The target is a bacterial PIN-like protein of the DUF5615 family, possibly just one domain of it. Its site is a β-strand, the helices beside it and the tail that follows, and the binder is a 94-residue minibinder.

Target sequence: MRLLADENVPLPSIFALRTAGMDVAAATEDAPGASDREVLARARREGRVLLTFDQVRRRRLPGHPLR

Starting binder: MLSERERLRRALEKLRENALEEVEDDELARSFSAIVDHGDNRYAEQFILVSEDDIWGRLYRVDGDGDEIELEDLSEIPEEYRDFAELLEEVFAQ

Folding the sequences together gives this model.
Amino acid sequence: MRLLADENVPLPSIFALRTAGMDVAAATEDAPGASDREVLARARREGRVLLTFDQVRRRRLPGHPLR
Amino acid sequence: MLSERERLRRALEKLRENALEEVEDDELARSFSAIVDHGDNRYAEQFILVSEDDIWGRLYRVDGDGDEIELEDLSEIPEEYRDFAELLEEVFAQ
């Protein structure tokens, strides 16, 4: 399995995935400052599953009641 | 010696733990997604981590026109990604 981690994935998690035997490229290592669009295009070009983290406000969660 | 799948499971469990430790604000949650392009579609498995006991997921694709289409189960994603997606569900959705 070939993976690409965006800049929001912590390095310890990347290292754990690599230790588990995964081919993990890390945007924070070789493409700092890349836009979301650039990271997605790289994942497609290289045949990698993109792993991303983001923050969301609890009031605006998809499929979750607003309150 | 642990299998490759079990080593990967443990690595993903650590990733979940790290993400949950950062969720200490009752107004914020963390979103974790695995995304893959296949053909004209972008498939995504997304997990919203509200708290240790409140994690929920959705599975969807974005078609060539940009429309989001909710998927019902993993049989609707490309076969080569199903084992990884299933493992993510086991780790995040319990």

All structures and binding outcomes here come from computation, and none has been measured.

I mark target residues as such; all others are the binder's. At the start, the binder's first strand pairs with the target strand, the backbones of A29, S31, S33 and I35 bonding to target V56, D54, T52 and L50. Its first helix lies against target S13, L17, A20 and F53, and W56 meets the target's tail. Each mutant is made from the incumbent, the best design so far, and compared with it.

In complex with the target, the L15F/E27W/A34V/W56L mutant is predicted to be affinity-neutral. F15 additionally reaches target V9 and L17, and V34 settles against target L51. Meanwhile, W27 gives up the salt bridge to target R57, and L56 trades target P62 and G63 for P65. The gains and losses may cancel.

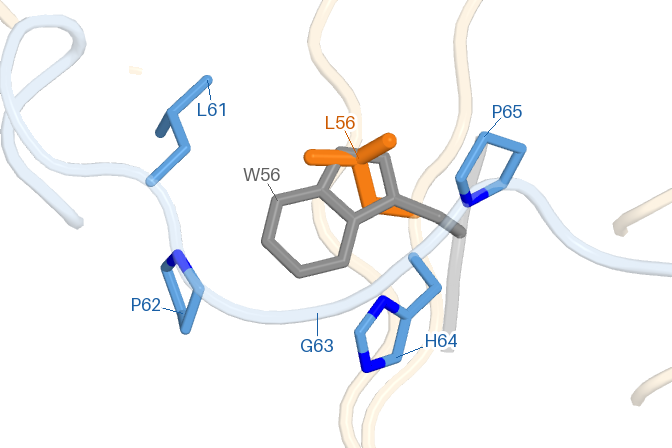
W56L beside target L61 to P65, with the old side chain gray, the new one orange and target residues blue. In every panel, a dashed line is a polar contact in that particular model; a bond that most other predictions lack is treated as absent in the text.

Mutant R30S/V36F is modelled as affinity-preserving. Serine is too short to lie across target F53 and Q55 as the arginine does, while F36 meets target V49 just as valine does. The long side chain at 30 seems dispensable in this company.

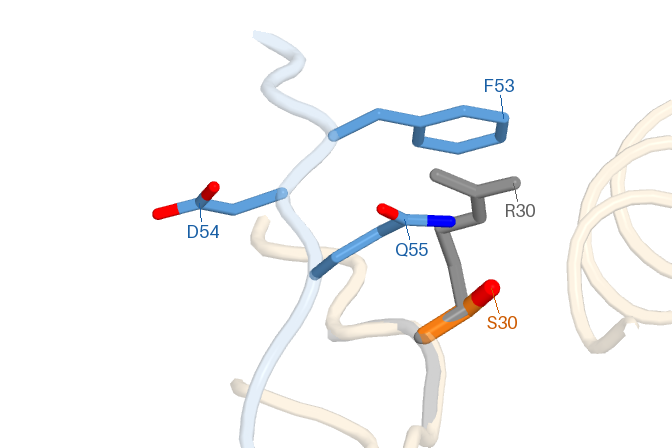
R30S with target F53, D54 and Q55.

Consider R7W/L15Y/E27V/R58I, which is expected to worsen binding greatly. Y15 keeps target F53 but leaves target S13, and V27 loses both the salt bridge to target R57 and the backbone bond to target R58. W7 still touches target A20, and position 58 has no lasting contact either way. I suspect the tyrosine hydroxyl or the altered strand pairing, though neither is isolated.

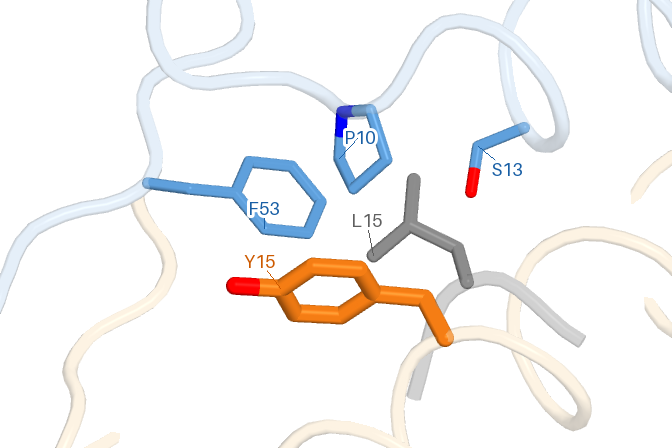
L15Y with target P10, S13 and F53.

The prediction for L28F/F32L/I35V/F84Y is that it binds much like the incumbent. F28 adds target Q55 and a backbone bond to target R58, while L32 and Y84 both let go of target L51. V35 loses its side-chain contact with target L50 but keeps the backbone bond. Preserved strand pairing may be why the thinner packing is tolerated.

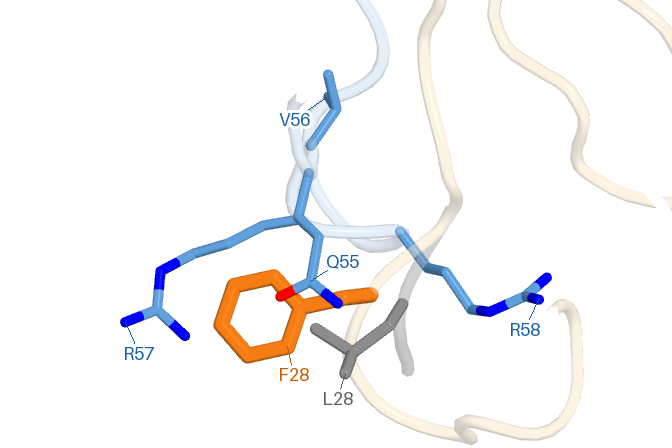
L28F along target Q55 to R58.

The modelled complex with L28I/D37T is likely no different in strength from the incumbent's. I28 adds target Q55, and T37 still leans on target R44 but cannot form the aspartate's salt bridge. That charge pair appears not to be essential.

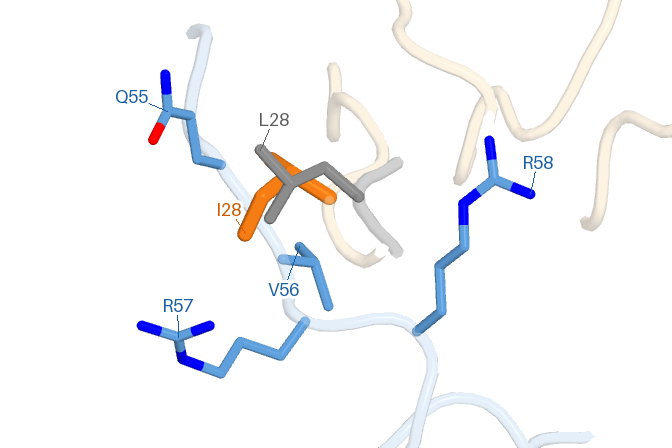
L28I along target Q55 to R58.

With E22R/E24P, the predicted interaction is reinforced, and this mutant becomes the incumbent. Neither loop position holds a stable contact with the target, before or after. Elsewhere, F47 now meets target L66 and I55 pairs its backbone with that same residue, while D25 replaces D26 in bonding to target R58. Proline restricts the loop and the swaps remove negative charge, so the benefit is plausibly indirect, but it cannot be assigned to either alone.

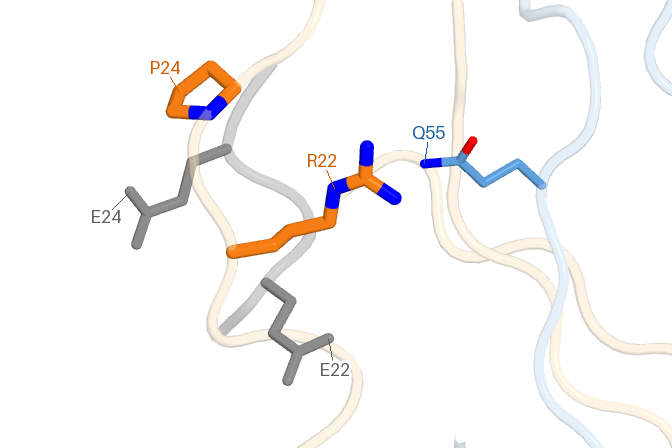
E22R and E24P with target Q55.

The N18L/R22Q/R42K/I55T mutant is computed to be strongly affinity-reducing. L18 touches target P10 but cannot hydrogen-bond to target S13, K42 only grazes target L40, and Q22 hardly reaches target Q55. T55 loses the backbone bond to target L66, and G57 loses its own to target H64. Release of the tail from the binder's third strand is a plausible part of the cost.

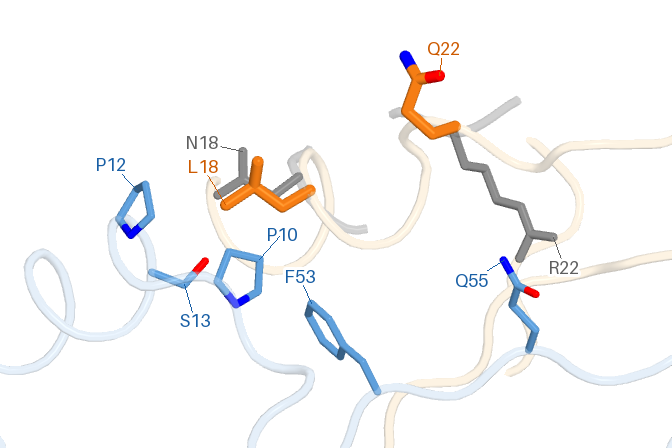
N18L and R22Q with target P10, P12, S13, F53 and Q55.

Mutant L15F/R30F comes out of the prediction as affinity-lowering. The rings add contacts, F15 with target P10 and F30 with target Q55, yet N18 loses target S13, I35 its packing against target L50, and F47 target L66. The extra bulk may unsettle the wider fit. L15F also appeared in a neutral mutant, so it cannot simply take the blame.

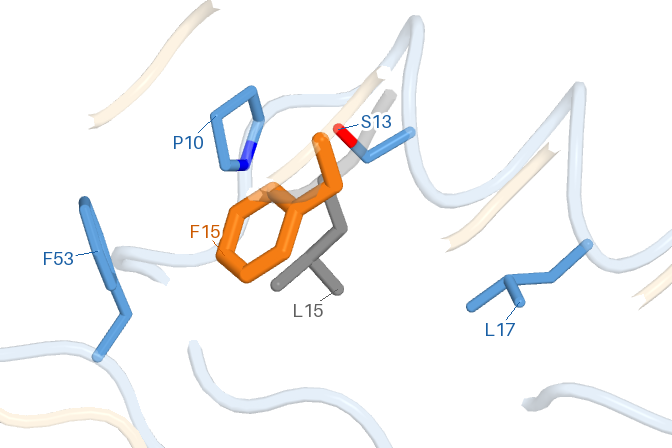
L15F with target P10, S13, L17 and F53.

Consider L8A/L15K/F92L/A93K, which sharply worsens predicted binding. A8 no longer reaches target M22, K15 leaves target S13 and F53, and positions 92 and 93 come away from target L66. The binder shifts on the target, and R7 and A11 lose their helix contacts too. Shrinking or charging nonpolar contact residues probably dismantles this hydrophobic face.

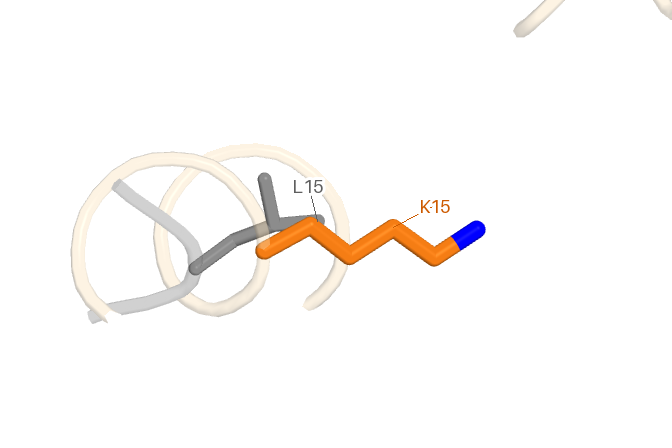
L15K, with the old binder laid onto the new pose and no target residue near enough to draw.

By the model's account, A11F/G57I makes the binder hold the target less well. A11 sits against target A16 and L17, whereas F11 reaches target V9, S13, L17 and L51, and its neighbours L12, L15 and N18 all lose contacts. I57 keeps the backbone bond to target H64 and adds packing there and on target L66. My reading is that the ring props the helices apart, although the swaps are not tested separately.

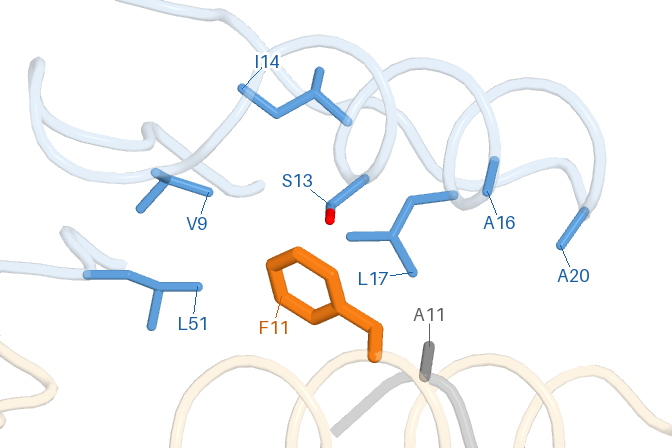
A11F among target V9, S13, A16, L17 and L51.

The complex bearing F32Y/Q46Y/I48V/E80I is predicted to be far looser than the incumbent's. In the incumbent, F32 rests on target L51 and F53, I48 on target V56 and P62, and Q46 and E80 are marginal. The mutant cannot be placed reliably, so there are no new contacts to read. A hydroxyl in the nonpolar patch around position 32 is one possible cause.

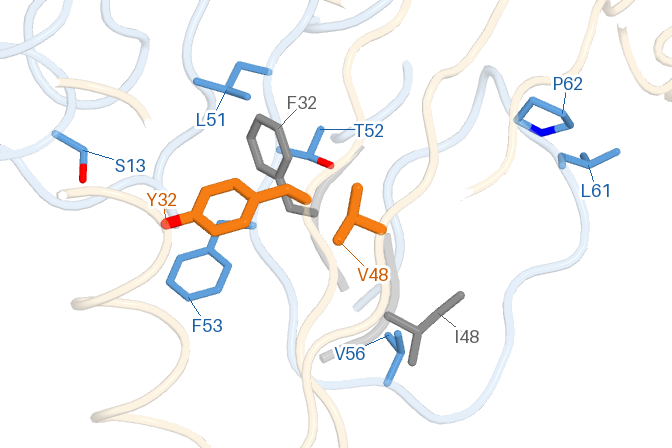
F32Y and I48V with target L51, F53, V56 and P62.

With R7K/L8F/I35K/F92Y, the modelled interaction is undermined. K7 retains target A20, F8 covers target A20 and M22, and Y92 still only brushes target L66. K35 keeps the backbone bond to target L50 but loses the side-chain contact. Valine lost that contact in a neutral mutant, so if this position is responsible, a charge beside the target's leucines is the likelier reason.

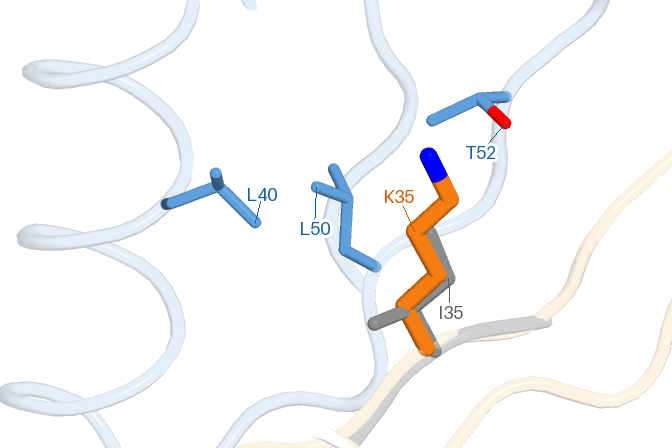
I35K with target L40, L50 and T52.

The N18D/A19V mutant is an affinity-neutral change in the model. D18 retains the hydrogen bond to target S13 and adds one to its backbone, and both new side chains reach target P10. However, L15 slips off target F53 and the I35 side chain off target L50, which may offset the gains.

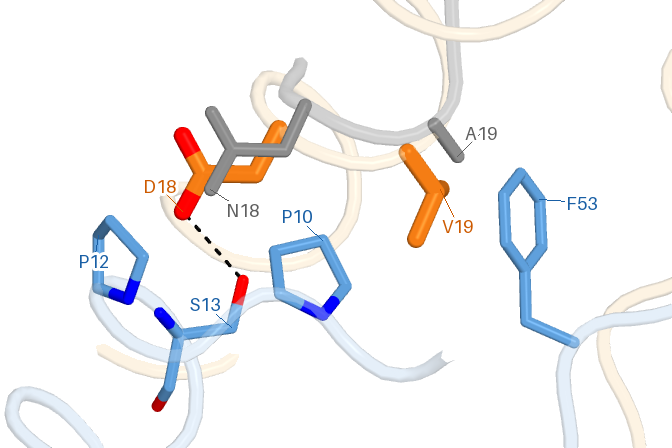
N18D and A19V with target P10, P12, S13 and F53.

Mutant L12I/L15I/V36F/G57M is predicted to be affinity-enhancing and becomes the incumbent. I12 withdraws from target L17, but I15 takes up that contact while keeping target S13 and F53. M57 preserves the backbone bond to target H64 and lays a flexible nonpolar side chain on target L66, where glycine offers none. F36 stays on target V49, as in an earlier neutral mutant. Positions 15 and 57 look the likeliest contributors, though neither is isolated, and I57 also reached target L66 in a mutant that fared worse.

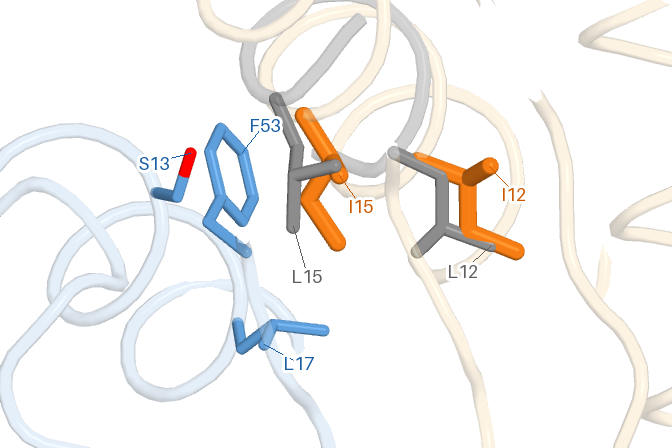
L15I and L12I with target S13, L17 and F53.

Consider R7Y/F84L, which tends to leave predicted binding alone. Y7 stays against target A20 without the arginine's hydrogen bond to its backbone, and L84 keeps target M1 but falls short of target L51. Both lost contacts appear to matter little.

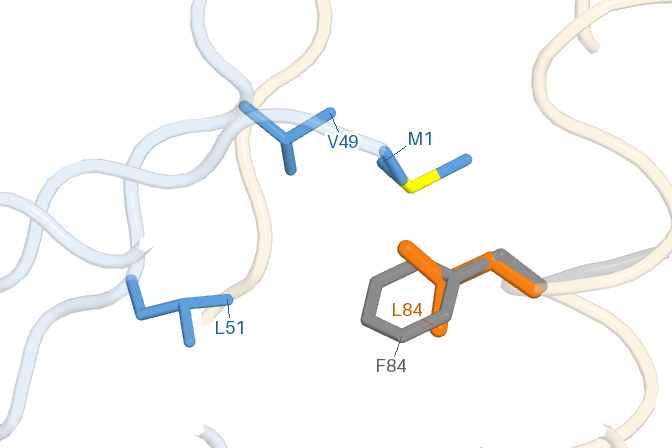
F84L with target M1, V49 and L51.

The computed verdict on L8N/I15V/N18A/E27D is that it binds about as well as the incumbent. N8 still touches target M22, and D27 keeps the backbone bond to target R58. V15 holds target L17 and F53 but not S13, while A18 retains only target F53. The hydrogen bonds to target S13 therefore seem dispensable here, which cautions against blaming earlier setbacks on their loss alone.

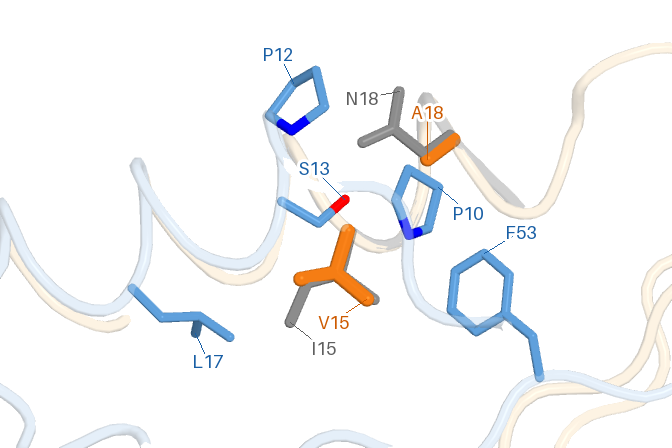
N18A and I15V with target P10, P12, S13, L17 and F53.

The best design is thus the one carrying E22R/E24P and L12I/L15I/V36F/G57M. It is predicted to bind far better than the start, with a confidently modelled interface.

Final binder: MLSERERLRRAIEKIRENALERVPDDELARSFSAIFDHGDNRYAEQFILVSEDDIWMRLYRVDGDGDEIELEDLSEIPEEYRDFAELLEEVFAQ

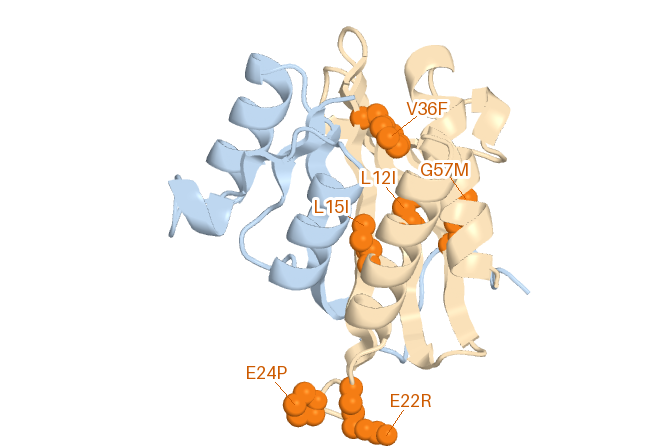
The whole final complex, with the target pale blue, the binder pale orange and side chains that differ from the start as orange spheres.

The predictions favor a binder that pairs backbones with both the target's strand and its tail. Positions 27 to 35 run along target R58 to L50, and positions 55 and 57 bond to target L66 and H64. Nonpolar side chains flank this pairing: F32 on target L51 and F53, I35 on target L40 and L50, I48 on target V56 and P62, and F47, I55, M57 and A93 around target L66. On the first helix, the preference is for a small residue at 11 and an aliphatic one at 15, such as isoleucine spanning target L17 and F53. In the following loop, R22 and P24 are favored together despite making no lasting contact.

Positions 7, 28 and 84 tolerate some change, as do the polar contacts from 18 and 37. What to avoid is inferred from combined swaps: lysine at 15, 35 or 93, tyrosine at 15 or 32, a large ring at 11, and anything that unpairs the target's tail. In these models, a side chain that gains contacts is of little use if its neighbours lose theirs.